# Side-chain requirements of a minibinder against a Bacillota GAT domain-containing protein

The surface that the binder covers on this GAT domain-containing protein from Bacillota is mostly helical and rich in methionine, leucine and isoleucine, with polar and charged residues scattered among them. The binder is a three-helix protein of 65 residues. All structures here are computer models, and every effect on binding is predicted from their interfaces rather than measured.

Target sequence: MADYNDSKNSKDKPRWMQEPSLRNIPEEKLDFLQKMVFESNNLSQKELMPFLMALAQRSRAANITFTQEEMTAIIEAIKKYSTPEELMKMNQIMKLMQRRK

Starting binder sequence: QPVSANAKIFVILAARQFLRQPGRSREEIEEFREALLELLKEFQEDYDDDEIEELVDEIFEILES

Predicted starting complex, target first:
């Protein structure tokens, strides 16, 4: 087994990205998410503003677009690893994202 | 920390998806902005409300490109 296998490098990958529900998402999109996590950890874990600005800049630069089904799967995976307080706020935001008039 | 990072990624992904959908009214964008502000204020005690508001405005500007 090569030392470059995914199991050794999974320390940089959050648990929510390893959820089976994400297996239908193309690997290039999952690689983008992993890069966003990695870049954010390298910039500043103590400071909210630089962290979110780096994520926004990286997201804007990417040519990656998620379908609604892909976004739902990603968010549900994140929610499984979130605190109850985070879940309440995430659900509020999800309701606004899904509203149609 | 990993949970906190997950929530931050959620914020950016949610904002990006919301802003890329056509047909969002000014009122819908403002409601979404207020929801993000509420979420971010819950995550951090090191930033005051004005700093969080500025951050959200800059994120929206970047993502709206």
């Amino acid at each position: 087994m090569a030392d470059y296998n995914d199991s050794k490098n999974s320390k940089d990958k959050p648990r929510w990205m390893q959820e089976p529900s994400l297996r239908n998402i193309p690997e290039e999109k999952l690689d983008f998410l992993q890069k966003m996590v990695f870049e954010s950890n390298n910039l500043s874990q103590k400071e909210l503003m630089p962290f979110l600005m780096a994520l926004a800049q990286r997201s804007r630069a990417a040519n990656i677009t998620f379908t609604q089904e892909e976004m739902t799967a990603i968010i549900e995976a994140i929610k499984k690893y979130s605190t109850p307080e985070e879940l309440m706020k995430m659900n509020q935001i999800m309701k606004l994202m899904q509203r149609r008039k | 920390q990993p949970v906190s990072a997950n929530a931050k990624i959620f914020v950016i992904l949610a904002a990006r998806q919301f802003l890329r959908q056509p047909g969002r009214s000014r009122e819908e964008i403002e409601e979404f902005r207020e929801a993000l502000l509420e979420l971010l204020k819950e995550f951090q005690e090191d930033y005051d409300d004005d700093e969080i508001e500025e951050l959200v405005d800059e994120i929206f500007e970047i993502l709206e490109s």

Initially, the binder's first helix lies among target residues such as L52, L55, M71 and M97. Its second helix covers target K89, I93 and L96, and its third runs along target M49, M53 and A56. Each variant is made from, and compared with, the parent sequence, meaning the best design up to that point. Edits always refer to binder positions.

## 1. K8P + I59Q

K8P + I59Q reduces predicted binding. In the parent sequence, binder K8 rests against target L48, F51 and L52, and binder I59 against target L52 and A56. The variant cannot be placed reliably, so its contacts are unknown. Proline could disrupt the first helix, and glutamine in the third brings a polar group to a hydrophobic patch; either may be responsible.

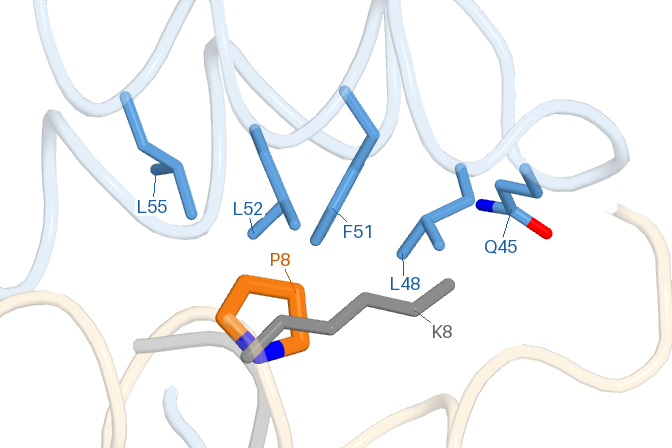
K8P on the earlier design's pose, with the old side chain gray, the new one orange and target Q45, L48, F51, L52 and L55 blue. In every panel, a dashed line is a polar contact in that particular model; the text counts only contacts that most of the models share.

## 2. E58A + L63Y

With E58A + L63Y, predicted binding is essentially unchanged. Both edits lie in the third helix. Alanine keeps the glutamate's contact with target M53. Tyrosine, like leucine, touches target A56, but also reaches R60 and hydrogen bonds to S59 and the A56 backbone. Binder R16 meanwhile loses its own bond to target S59, which may offset these additions. Neither edit is kept.

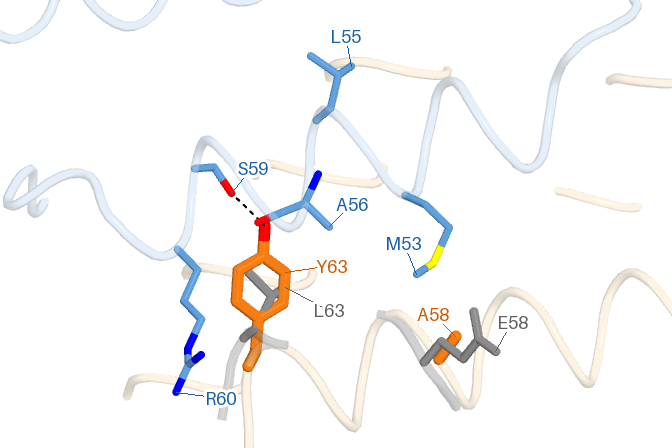
L63Y and E58A beside target M53, A56, S59 and R60.

## 3. F10V

F10V makes the modelled interaction weaker. From the first helix, the phenylalanine ring sits among target I75, M90, I93 and M94, whereas valine reaches only I78 and M90. Binder F32 and L36 also lose touch with target I93. Valine is probably too small to fill this hydrophobic pocket.

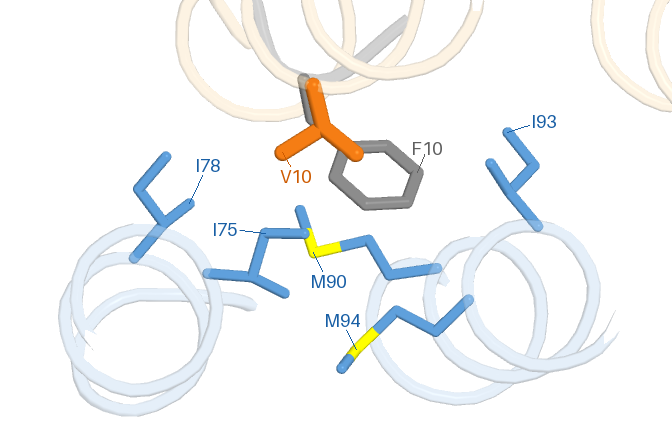
F10V among target I75, I78, M90, I93 and M94.

## 4. A5R

A5R greatly improves predicted binding. Alanine, near the start of the first helix, has no lasting contact with the target. Arginine lies against target L48 and hydrogen bonds to the backbone of S40 and L43, where a helix gives way to a loop. Backbone carbonyls at helix ends are good partners for a guanidinium group, which plausibly explains the gain. The binder also shifts, bringing its V3 and S4 against target E86. This variant becomes the parent sequence.

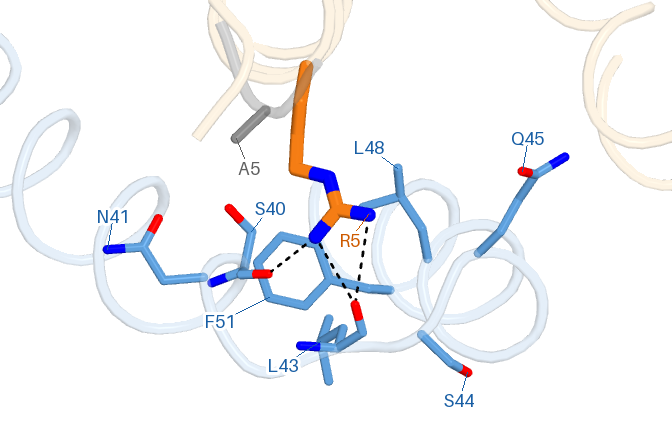
A5R beside target S40, L43, L48 and neighbouring residues.

## 5. I12V

Predicted binding stays about level with I12V. Valine at this first-helix position touches target L55 and A56 just as isoleucine does, so the extra methylene appears dispensable. The parent sequence retains I12.

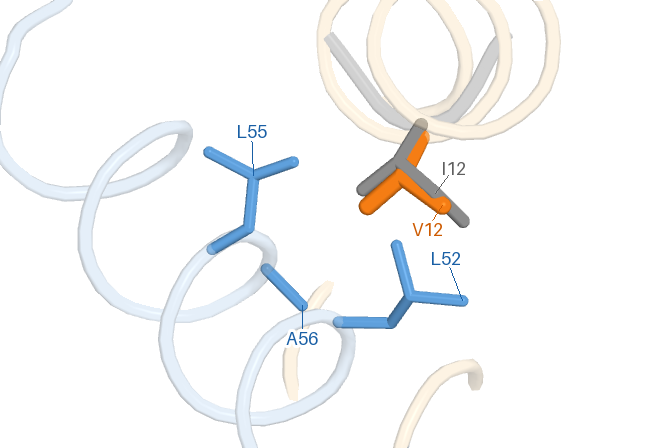
I12V facing target L52, L55 and A56.

## 6. R5Q + L55R

The modelled interaction gets weaker with R5Q + L55R. Glutamine touches target S40 and L48 but lacks the arginine's backbone hydrogen bonds. In the third helix, binder L55 contacts target M49 and M53, while its charged replacement keeps only M49. The lost hydrogen bonds are a likely cause, given variant 4, although the two edits cannot be separated.

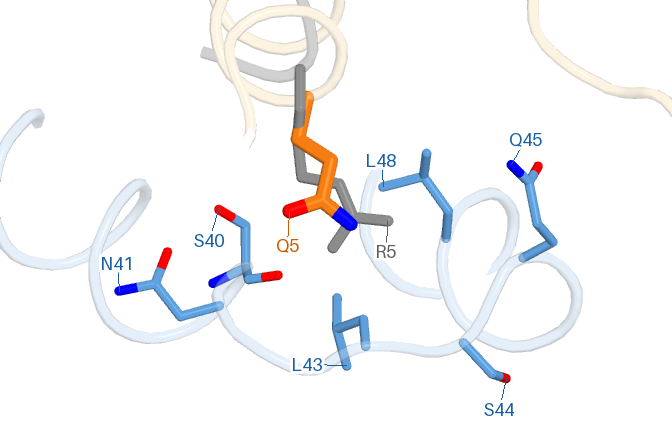
R5Q beside target S40, L43, L48 and neighbouring residues.

## 7. R16Q

R16Q sharply reduces predicted binding. Binder R16, in the first helix, lies against target R60 despite their like charges. Glutamine removes that apparent repulsion, touches target T65, and hydrogen bonds to S59 and the I64 backbone. These local changes look favorable and do not explain the result. Farther away, binder N6 loses its hydrogen bond to target W16 and its contact with V37, so the cost may lie in how the whole helix settles.

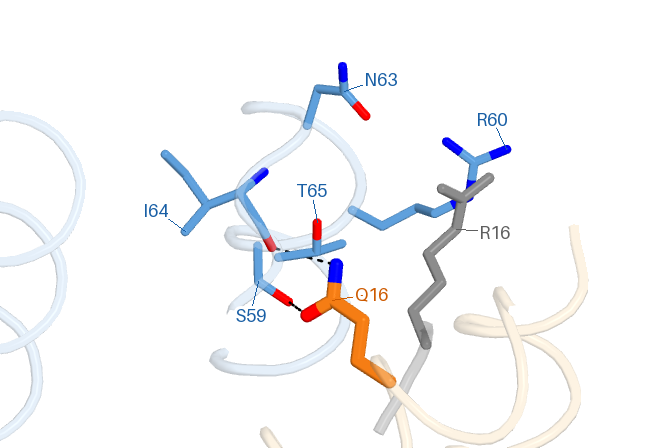
R16Q near target S59, R60, I64 and T65.

## 8. L36I

L36I has no appreciable effect on predicted binding. Leucine in the second helix rests against target I93, which isoleucine only grazes. Binder F10 gains contacts with target M90 and M94 while other first-helix contacts disappear, suggesting a repacking with little net effect. The edit is not adopted.

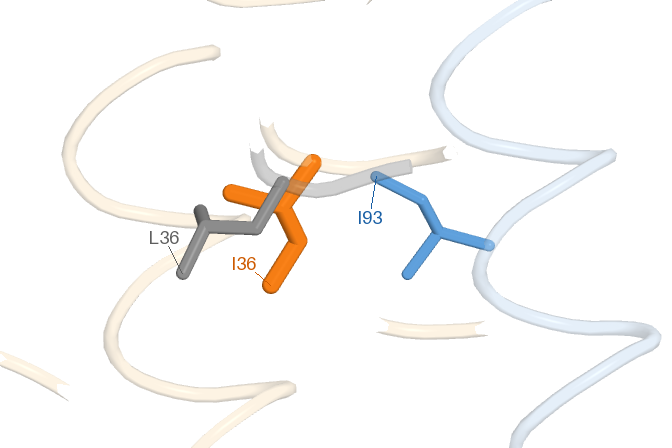
L36I next to target I93.

## 9. E58W

Under E58W, the modelled interaction becomes much weaker. Tryptophan preserves the glutamate's contact with target M53 and adds Q57, yet binder F10 loses target L33 and F66. The contacts give no clear reason for so large a drop. Since alanine is tolerated here in variant 2, alongside L63Y, the bulk of the indole is a likelier culprit than the missing charge.

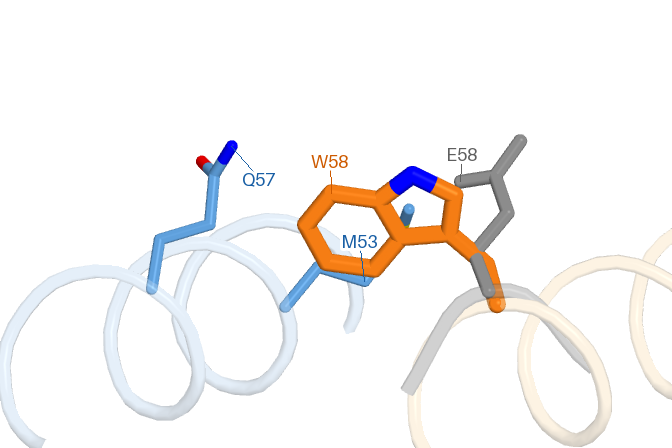
E58W beside target M53 and Q57.

## 10. F10W + L55S

F10W + L55S improves predicted binding. In the parent sequence, binder F10 contacts target L33, F66, M71, I74, I75 and I78. Tryptophan gives up L33 and F66, extends to I93, M94 and M97, and hydrogen bonds to the M71 backbone. Serine at binder position 55 keeps target M49 but loses M53. A large ring with a hydrogen-bond donor seems to suit the pocket, consistent with the loss seen for valine, but neither edit is tested alone. Both pass into the parent sequence.

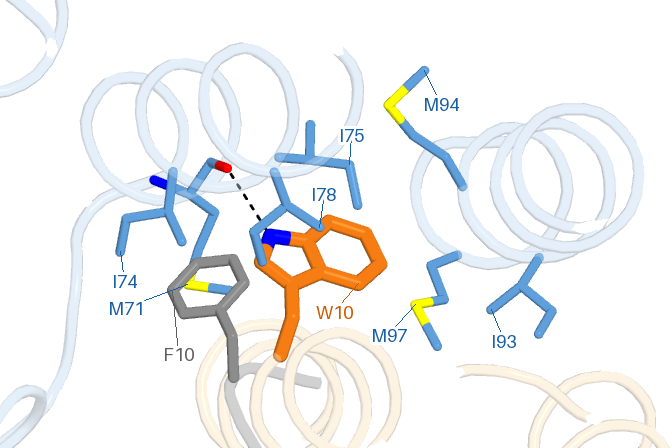
F10W among target M71, I74, I75, I78, I93, M94 and M97.

## 11. F43G

The modelled interaction gets stronger with F43G. Phenylalanine, in the loop between the second and third helices, touches target Q45, L48, M49 and L52; glycine makes no persistent contact. The benefit therefore seems indirect. A smaller, more flexible loop residue may let the first helix seat better, since binder S4 now hydrogen bonds to target E86, binder A7 touches that same glutamate, and binder W10 reaches target M90. The edit is carried forward.

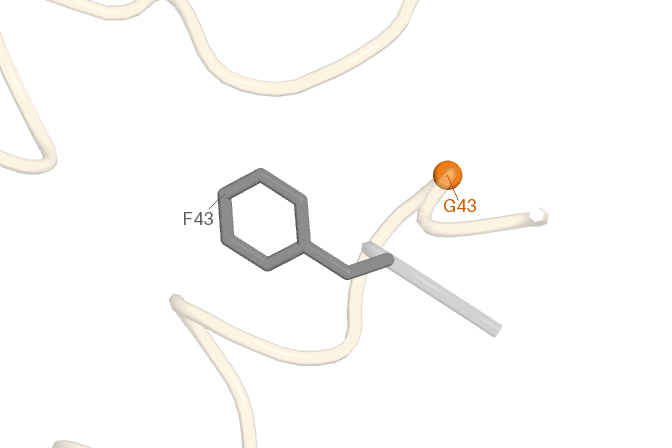
F43G, with the old binder laid onto the new pose and no target residue near enough to draw.

## 12. Q44H

Q44H leads to reduced predicted binding. In the same loop, glutamine only brushes target Q45, and histidine has no stable partner. So marginal a contact hardly accounts for the loss. The binder adopts a different pose, hinting that this loop influences its overall placement.

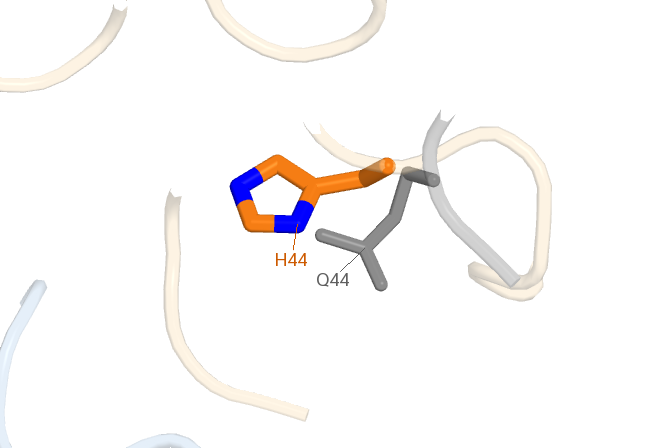
Q44H, with the old binder laid onto the new pose and no target residue within drawing range.

## 13. D46E

D46E leaves predicted binding much as it is. The longer acidic side chain at this loop position keeps the aspartate's contact with target K46 and adds Q45, while binder R5 loses contact with target L48. The extra reach brings no evident advantage, and aspartate stays.

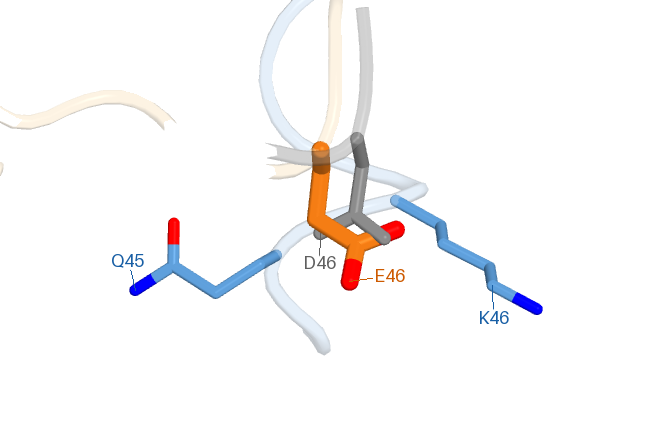
D46E beside target Q45 and K46.

## 14. V11D + I62V

Predicted binding is heavily reduced by V11D + I62V. Binder V11, in the first helix, rests on target I93. Binder I62, in the third, touches target A56 and Q57 and hydrogen bonds to R60 through its own backbone. The variant yields no trustworthy placement from which to read new contacts. Forcing a carboxylate against isoleucine is chemically the harsher change, but the shorter valine could also contribute.

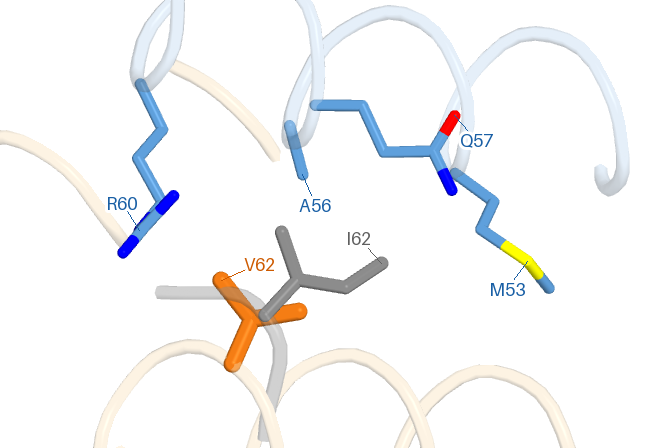
I62V on the earlier design's pose, near target M53, A56, Q57 and R60.

## 15. R24E + E38D

R24E + E38D makes the modelled interaction far weaker. Binder R24, in the loop after the first helix, hydrogen bonds to the backbone of target M97 and R99; glutamate cannot donate such bonds and finds no steady partner. In the second helix, binder E38 forms a salt bridge with target K89, whereas aspartate touches target M53 in a shifted pose. Binder S4 and A7 also lose target E86. Either missing polar anchor, or both, could underlie the drop.

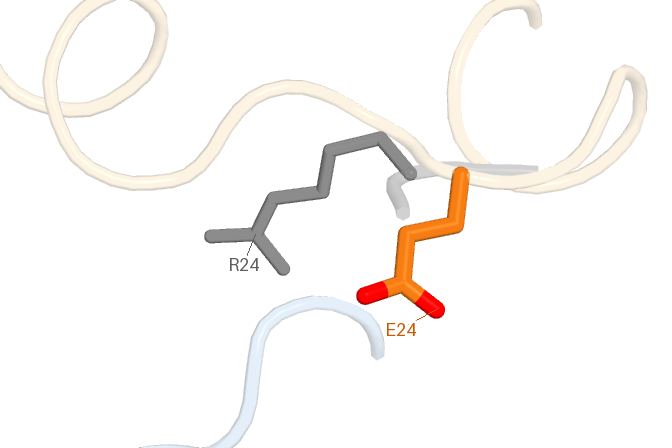
R24E, with the old binder laid onto the new pose and no target residue close enough to show.

## 16. A14W

With A14W, predicted binding is reduced. Alanine in the first helix touches target M97, and tryptophan adds M71. However, binder W10, one turn away, loses target M90, and binder S4 and A7 lose target E86. A second large ring probably crowds the site and nudges the helix out of position.

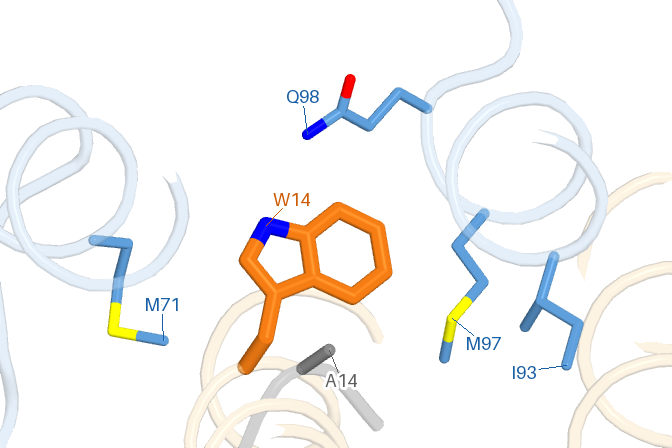
A14W among target M71, I93, M97 and Q98.

## 17. S65Q

The modelled interaction is about as strong with S65Q as without it. The binder's C-terminal serine hydrogen bonds to target R60 through both backbone and side chain, while glutamine simply lies against it. Those bonds may be worth little at an exposed chain end, or new contacts between binder V3 and target Y81 and S82 may compensate. The edit is not kept.

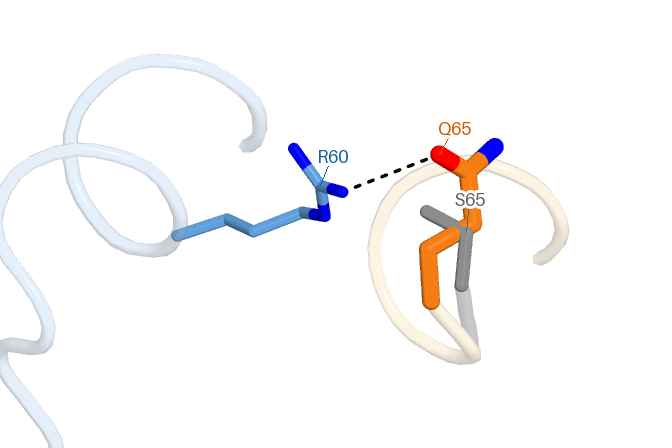
S65Q next to target R60.

## What the target asks of a binder

The best design overall is variant 11, which carries A5R + F10W + L55S + F43G. Its interface is modelled with confidence, and its predicted binding is greatly improved over the start.

Final binder sequence: QPVSRNAKIWVILAARQFLRQPGRSREEIEEFREALLELLKEGQEDYDDDEIEESVDEIFEILES

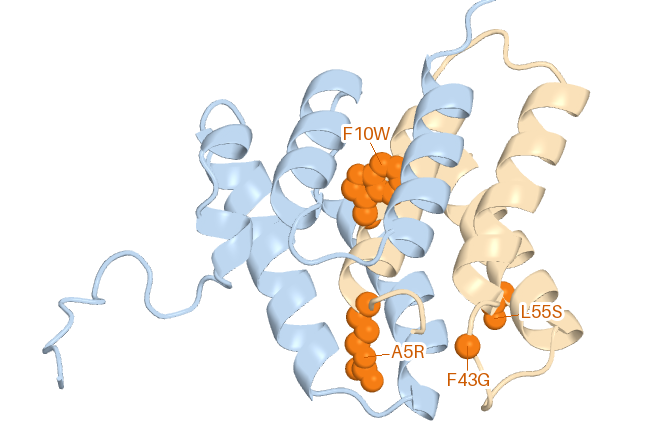
The final complex, with the target pale blue, the binder pale orange and side chains that differ from the start as orange spheres.

The predictions favor an interface carried by the binder's first helix. Position 5 is best served by arginine, which reaches the backbone of target S40 and L43. Position 10 calls for a large aromatic side chain in the pocket around target M71, I75 and M94, with tryptophan favored in combination with L55S. Position 12 accepts isoleucine or valine, position 14 prefers alanine to tryptophan, and position 16 strongly prefers arginine to glutamine, for reasons the contacts leave unclear.

Around this core, the models favor glycine at binder position 43 and glutamine at 44. On the evidence of paired edits only, they also support keeping binder R24 against the target's C-terminal backbone, binder E38 opposite target K89, and hydrophobic residues at binder positions 11 and 59.

The changes to avoid are a small residue at position 10, tryptophan at 14 or 58 and, less certainly, proline within the first helix or an acid facing target I93. Extra contacts alone are a poor guide, since several edits add them locally while the modelled interaction gets weaker.